Designing a minibinder against a PIN domain protein

A binder for this site has to cover a patch of oily side chains while accommodating the charged and polar groups beside it. The target is a PIN domain-containing protein from Candidatus Shapirobacteria, and the site mixes leucine, isoleucine, valine and phenylalanine with lysines, arginines, asparagines and a glutamate. All structures and binding outcomes here come from a structure prediction model, and none has been measured in an assay.

The target sequence is: MPENKIILLDTMIVGGLFALNKKGNKIEENKTEWKRAVIKIVNIFENKRLLAPPSVCFELMCWDKNWHKFVTEKSRSVFNYSSEPISNETLQIASKFAYTCGESFGETNEIKYKLKSMDPITAAYAINHKYYILTENEKYFPESFFKIVSIEKLILFGKDGKKYRRFLYLLESN

The starting binder, with 65 residues and three helices, is: MTIIEQVDHFRGLISLLYDSLTPDEKREFARIERKYAKAKAAGDMEALERVRAEAHSLLNRVLAR

Predicted complex (target, then binder):
């Protein structure tokens, strides 16, 4: 395994590092537990290998208008941000990926999902650059494009004592 | 990574966990921060290595409990 290979962080991973979620705090049962779990996984890797691609940066900035200023200064020591524009080649790969993923999920709402999700662009960025992806949502990265390199099972406890399981997947493009 | 980058990596991760640190751990982190500032200002590489080890140790202990 190339030790200098870049690992793209998906939006939920970066959000976990900063106790953010897609819809405020409604989804996350124990922000401290999830944050600890994500920090454990991220601590395995050197910060120079960890990269938030432009697609992920955009989503996080949409979640919290002050996030980009605060997180950028805090995150320099933990992971990197990409400032490179998304090329036409990356967009072409993203389009092919999104149609393939749409076939896997059926057609009724997939176009709407593709338009609301940055996952196809993140996937295309990884495919184009030969980067790993660290993600919770392996189902959006089908086997025709990615293989699972490792799985980390995380056991978290909510406020009510209920046990919740989460999985982090390290993916490699074919 | 340089020694500064390694120290900053561990400091960053501990900082993200700050609200979950015990009072003793918070005091330890504050001491590490002071030692880092002094070592960095002096360009003292041996002190920076000791700070890295202290930060790494604190982070791993926090994550293990």
């Amino acid at each position: 395994m190339p030790e200098n290979k870049i690992i793209l962080l998906d939006t939920m991973i970066v959000g976990g590092l900063f106790a953010l979620n897609k819809k405020g705090n409604k989804i996350e049962e124990n922000k401290t537990e999830w944050k600890r779990a994500v920090i454990k996984i991220v601590n395995i890797f050197e910060n120079k290998r960890l990269l938030a691609p432009p697609s992920v940066c955009f989503e996080l900035m949409c979640w919290d208008k002050n996030w980009h200023k605060f997180v950028t200064e805090k995150s320099r020591s933990v992971f990197n941000y990409s400032s490179e524009p998304i090329s036409n080649e990356t967009l072409q790969i993203a389009s092919k990926f999104a149609y393939t993923c749409g076939e896997s999920f059926g057609e009724t709402n997939e176009i709407k999902y593709k338009l609301k999700s940055m996952d196809p662009i993140t996937a295309a960025y990884a495919i184009n650059h030969k980067y790993y992806i660290l993600t919770e949502n392996e189902k959006y990265f089908p086997e025709s494009f990615f293989k699972i390199v490792s799985i980390e099972k995380l056991i978290l406890f909510g406020k009510d004592g209920k046990k919740y399981r989460r999985f982090l997947y390290l993916l490699e493009s074919n | 990574m340089t020694i500064i980058e390694q120290v900053d990596h561990f400091r960053g991760l501990i900082s993200l966990l700050y609200d979950s640190l015990t009072p003793d751990e918070k005091r330890e982190f504050a001491r590490i921060e002071r030692k880092y500032a002094k070592a960095k200002a002096a360009g003292d590489m041996e002190a920076l290595e000791r700070v890295r080890a202290e930060a790494h140790s604190l982070l791993n202990r926090v994550l293990a409990r």

Each trial mutates the baseline, meaning the best design so far, and is compared with it. The starting binder has no reliable placement on the target, so at first there are no contacts to interpret.

Trial 1 combines L16A and V62I, and predicted affinity is about the same. The mutations shorten a side chain in the binder's first helix and enlarge one in its third. The placement stays uncertain, and neither is kept.

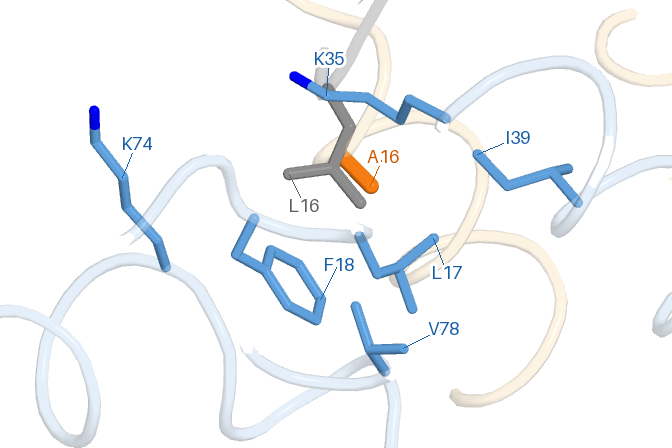
L16A, with the old side chain in gray, the new one in orange, and target L17, F18, K35, I39, K74 and V78 in blue. Here and below, any dashes link polar atoms that lie close in one sampled model; the text counts only contacts that most of the models share.

Trial 2, V62P, is predicted to bind worse. Proline lacks the backbone NH that a helix uses for hydrogen bonding, so it may fray the end of the third helix, though there are no trustworthy contacts to explain the result.

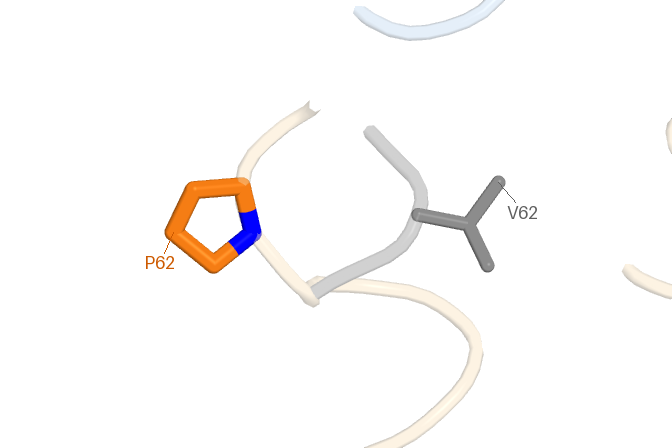
V62P, with the old binder laid onto the new pose and no target residue near enough to draw.

Trial 3 makes N60S, with no real change in predicted binding. One polar side chain in the third helix replaces another, and the model still cannot place the binder. The starting design remains the baseline.

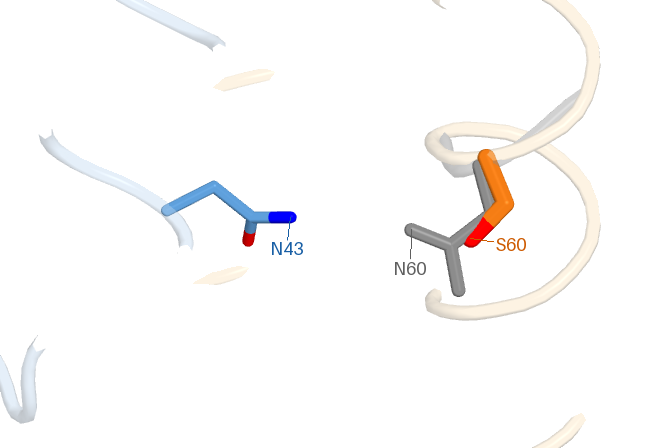
N60S beside target N43.

Trial 4, Q6R, brings a predicted gain. The binder now has a credible pose, in which R6 on the first helix forms a salt bridge with target E46. Glutamine is neutral, so the new pairing of opposite charges plausibly helps fix the helix in place. Q6R enters the baseline.

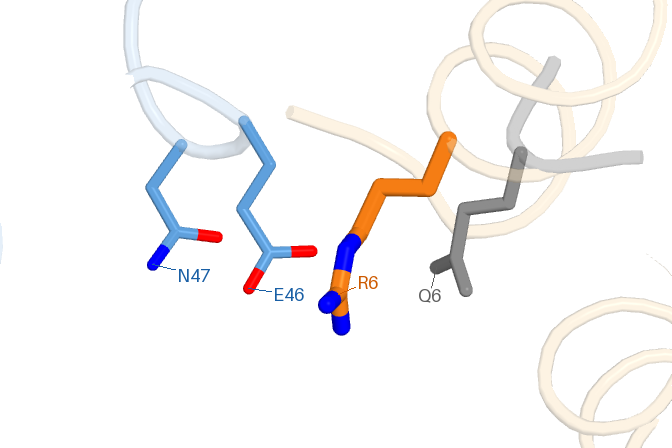
Q6R with target E46 and N47.

In trial 5, F10W lowers predicted affinity. Binder F10, one helical turn from R6, rests against target E46, and with tryptophan there the pose becomes uncertain. The larger ring may crowd the region around the salt bridge.

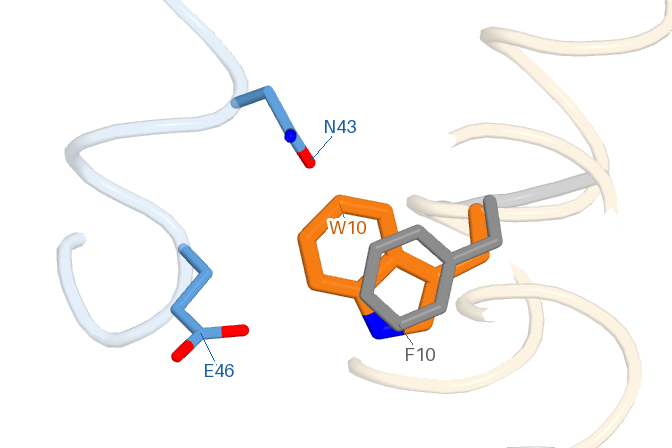
F10W near target N43 and E46.

Trial 6 pairs L13Y with L16M and gives a predicted loss. On the baseline's first helix, L13 packs against target I39, V42 and V78, while L16 meets target L17, F18 and I39 and has a backbone hydrogen bond with K35. The variant cannot be placed reliably. Tyrosine's bulk and hydroxyl may suit this oily surface poorly, but either mutation could be responsible.

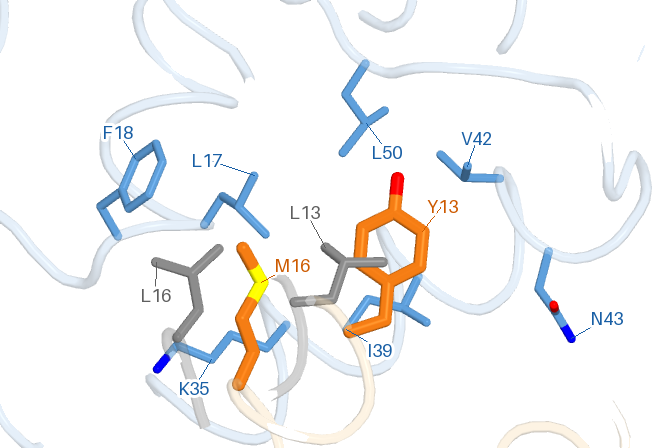
L13Y and L16M among target L17, F18, K35, I39, V42, N43 and L50.

Trial 7 makes L17E in the binder's first helix, and the design is predicted to bind worse. The glutamate keeps leucine's contact with target I39 and adds a salt bridge to target R36. Elsewhere, binder M1 reaches target K48, while binder H56 loses its hydrogen bond to target N43. The new salt bridge probably fails to repay the cost of putting a charge against a hydrophobic side chain.

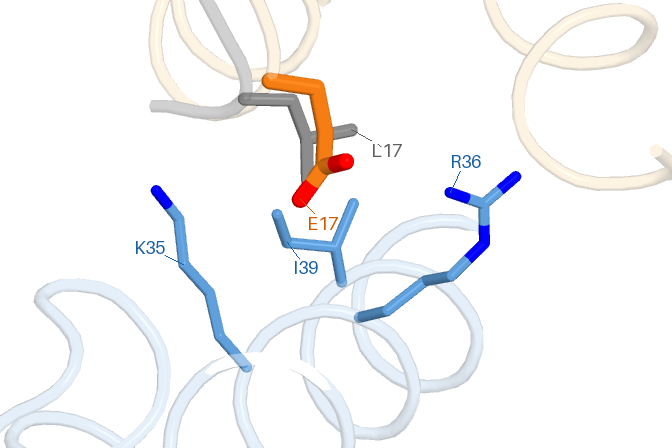
Binder mutation L17E with target K35, R36 and I39.

Trial 8 tries L17S at the same position, and predicted affinity is far lower. The leucine packed against target I39, whereas the serine variant has no dependable pose. Together, the two substitutions suggest that this position needs a sizeable nonpolar side chain.

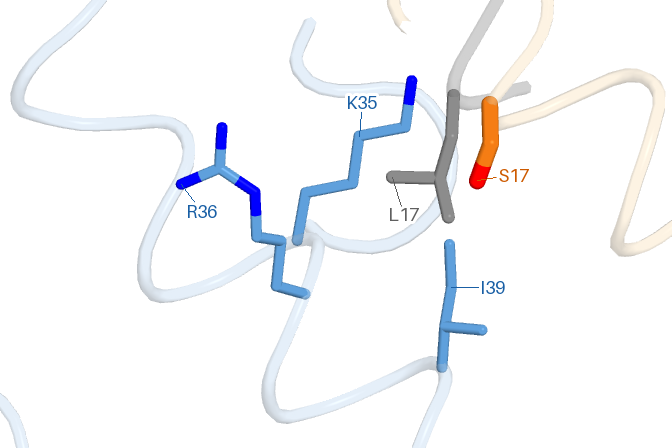
Binder mutation L17S with target K35, R36 and I39.

Trial 9 combines H9F and L58F, for a large predicted gain. In the first helix, H9 touched only target V78, whereas F9 lies against V42, N43, F45, E46 and V78. Position 58, in the third helix, has no consistent target contact before or after. Binder M1 also gains contact with target K48 and binder R52 forms a salt bridge with target E46, while binder L13 loses target V42. A nonpolar ring fitting this partly oily surface is the likelier explanation, but L58F could contribute through the binder's own packing. Both join Q6R in the baseline.

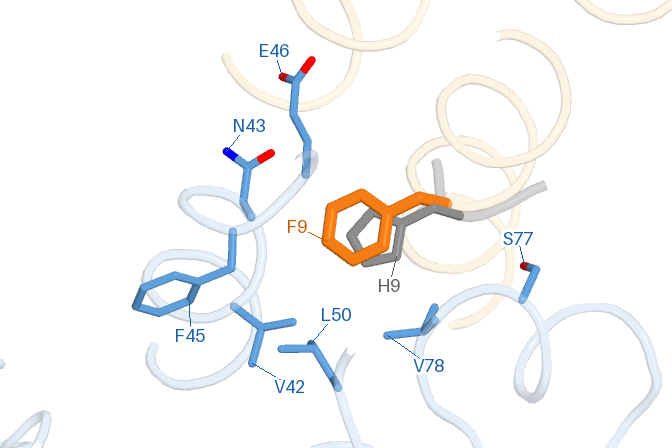
H9F among target V42, N43, F45, E46, L50, S77 and V78.

Trial 10, L16I with S20L, is predicted to bind worse. Both lie in the first helix. I16 retains target F18 and the backbone hydrogen bond with K35 but loses target L17, and position 20 trades target N30 for T32 and R36. The contacts of binder M1, F9 and R52 with target K48, F45 and E46, respectively, also disappear. Isoleucine branches closer to the backbone and may fit less well, though its effect cannot be separated from that of S20L.

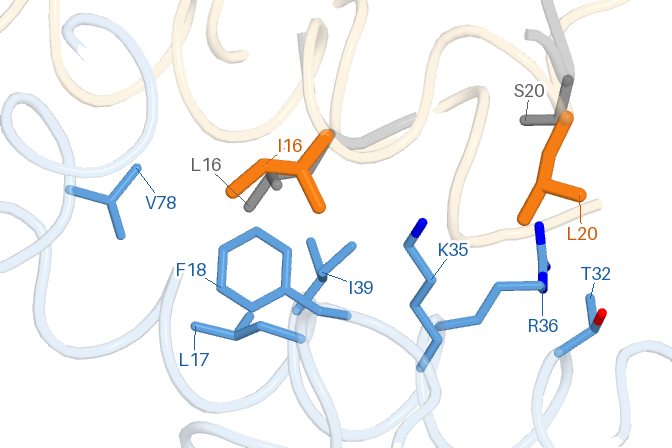
L16I and S20L with target L17, F18, T32, K35, R36, I39 and V78.

With S15D in trial 11, predicted affinity is higher. Serine and aspartate at this first-helix position both sit against target K74. No salt bridge appears, but a negative charge near the lysine is plausibly favorable. The gain comes even though binder F9 loses target F45 and binder R52 loses its bridge to target E46, so those contacts seem dispensable. S15D is carried forward.

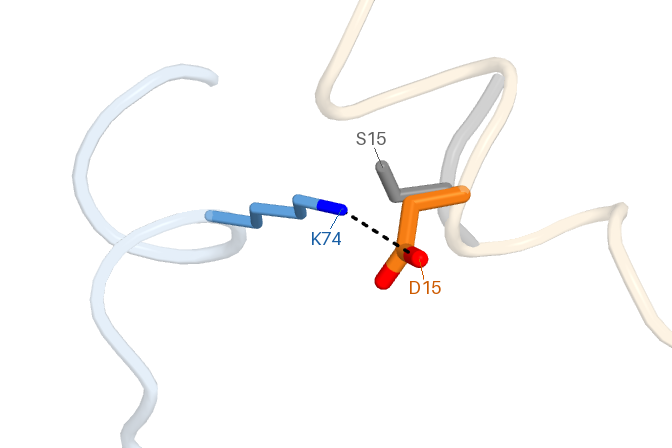
S15D beside target K74.

Trial 12 pairs D8S with L59T and produces a large predicted loss. Binder D8, in the first helix, only grazes target S77, and L59, in the third, packs against target N43. The variant's pose is uncertain. Lost packing, lost negative charge or less stable helices could each contribute.

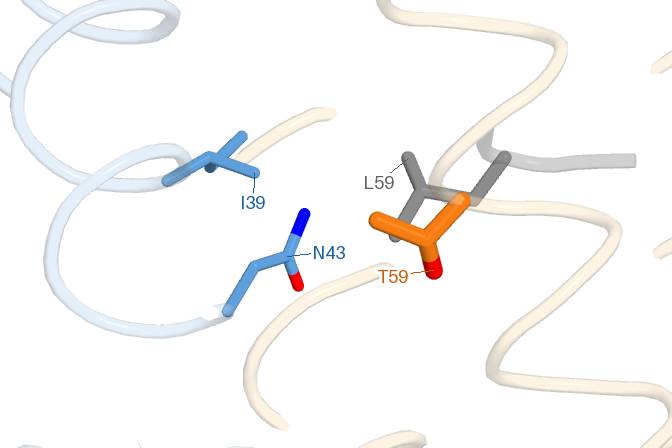
L59T near target I39 and N43.

Trial 13, V51T, is predicted to bind far worse. Neither side chain at this third-helix position steadily touches the target, yet binder R11 and D15 both lose their proximity to target K74. Direct contacts do not explain the result. The added hydroxyl may disturb the packing of the binder's own helices.

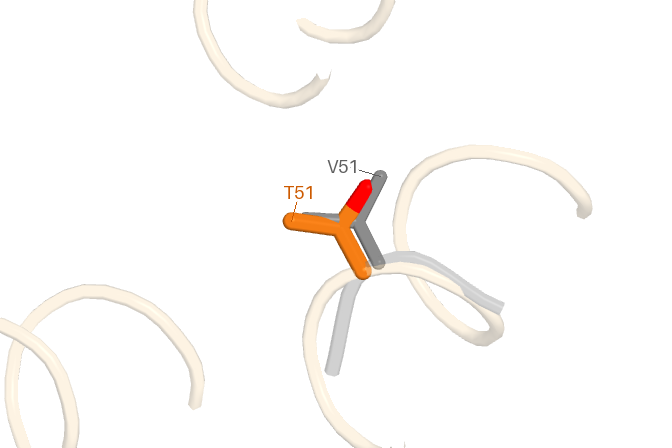
V51T, with no target residue close enough to draw.

Trial 14 makes R31E, and predicted affinity falls. This second-helix position has no lasting target contact with either residue, so the interface offers no explanation. Reversing the charge might upset interactions within the binder.

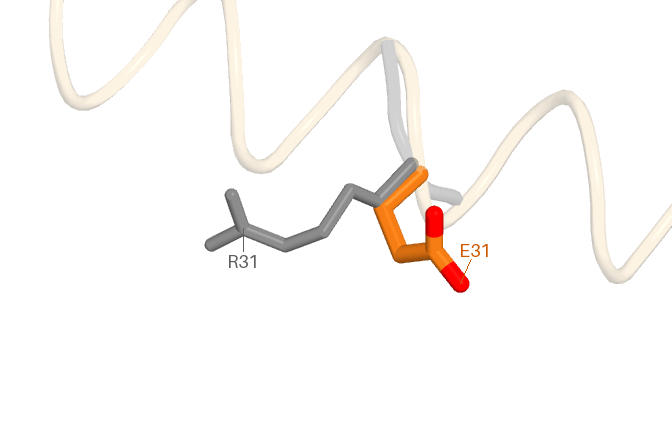
R31E, with no target residue within drawing distance.

Trial 15 combines L21M and V51T, with a large predicted loss. Neither binder L21, in a loop, nor V51 holds a steady contact with the target, and the variant cannot be placed with confidence. V51T alone already gave a large loss, so little can be concluded about L21M except that it provides no rescue.

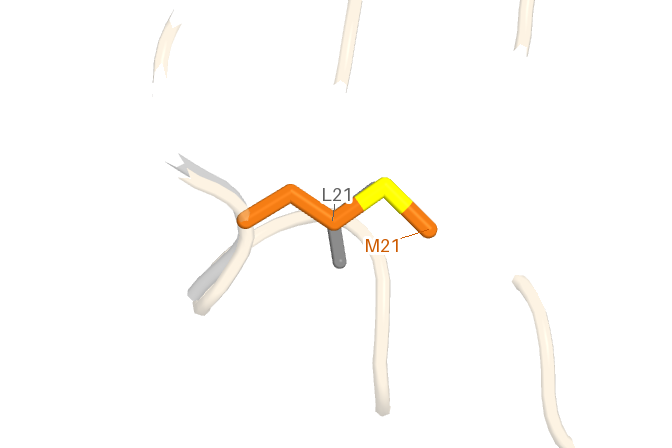
L21M, with the variant laid onto the baseline's pose and no target residue near enough to draw.

In trial 16, F9M leaves predicted affinity far lower. Binder F9 covers target V42, N43, E46 and V78, while methionine keeps only E46 of these and reaches L50. Both side chains are hydrophobic, which suggests that the ring's flat, rigid shape matters too.

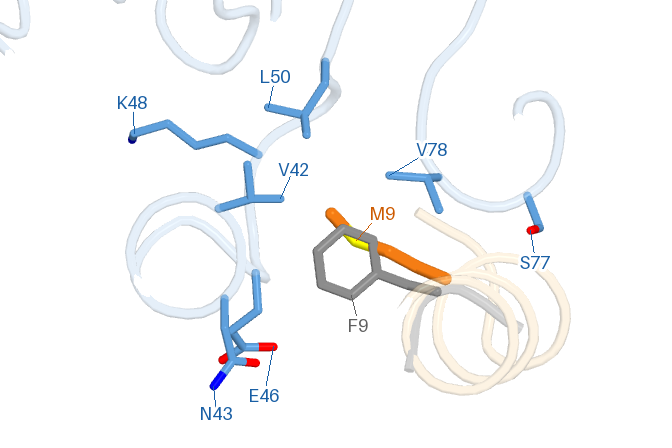
F9M among target V42, N43, E46, K48, L50, S77 and V78.

Trial 17, F9R with R61K, is predicted to bind worse. R9 hydrogen bonds to the backbone of target F45, K48 and V78 and packs against L50 and V78, and binder M1 gains target R49. Position 61, in the third helix, makes no steady target contact either way. The polar bonds may only partly replace the ring's packing, although R61K prevents a clean reading.

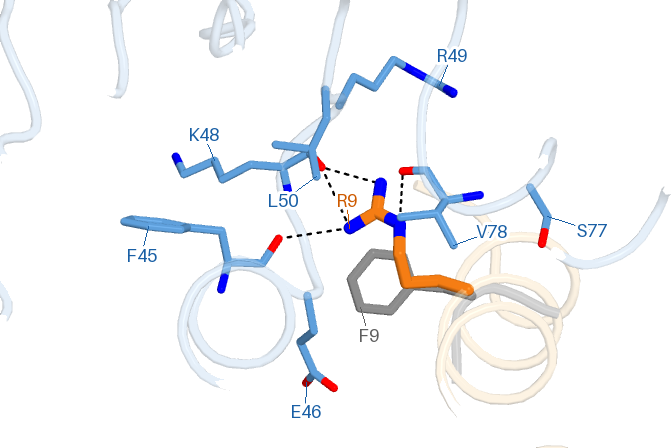
F9R among target F45, E46, K48, R49, L50, S77 and V78.

Trial 18 pairs E5G with L16F, and the predicted loss is large. In the baseline's first helix, E5 forms a salt bridge with target R49, and L16 sits against target L17 and F18 with a backbone hydrogen bond to K35. The variant has no reliable pose. Glycine removes the charge and may loosen the helix, while phenylalanine may be too bulky, and the trial cannot tell these effects apart.

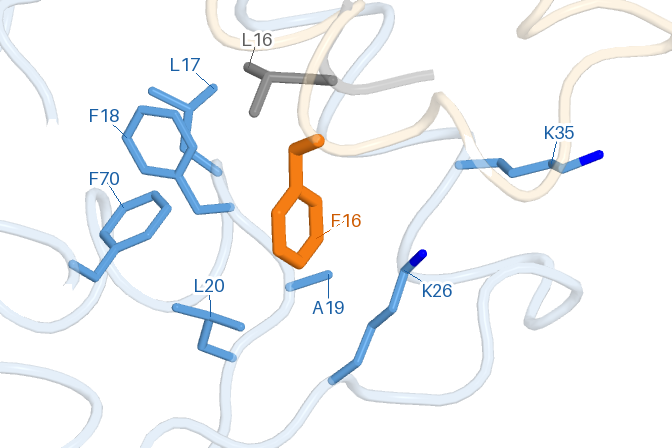
L16F with target L17, F18, A19, L20, K26, K35 and F70.

The best design is the baseline from trial 11, carrying Q6R, H9F, S15D and L58F. It is predicted to bind far better than the start, and its modelled interface is confident.

Its sequence is: MTIIERVDFFRGLIDLLYDSLTPDEKREFARIERKYAKAKAAGDMEALERVRAEAHSFLNRVLAR

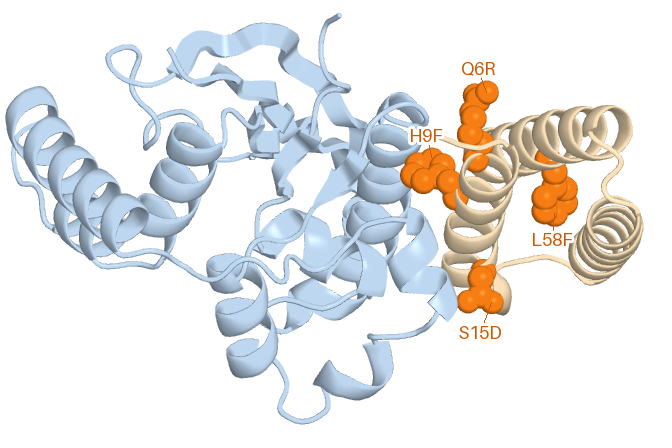
The whole final complex, with the target in pale blue, the binder in pale orange and the side chains that differ from the start as orange spheres.

Against this target, the predictions favor a first helix with a hydrophobic face. Binder position 9 does best with phenylalanine, lying over target V42, N43, E46 and V78, and position 10 prefers phenylalanine to tryptophan. Leucines at 13, 16 and 17 cover the target patch of L17, F18, I39, V42 and V78, though the preferences at 13 and 16 rest on paired mutations. Complementary charges flank this face: binder R6 with target E46, binder D15 near target K74, and binder E5, never tested alone, with target R49. The third helix adds support, with binder H56 against target E46, L59 and N60 at target N43, and L63 against target I39 and K40, while backbone hydrogen bonds link the binder's tail to target R36.

The predictions disfavor giving up the ring at binder position 9, placing polar side chains at 17 and, less certainly, enlarging the interface leucines. They also favor keeping binder V51 and R31, although neither steadily touches the target. Overall, they reward matched charges around the hydrophobic patch, provided the nonpolar packing within it is preserved.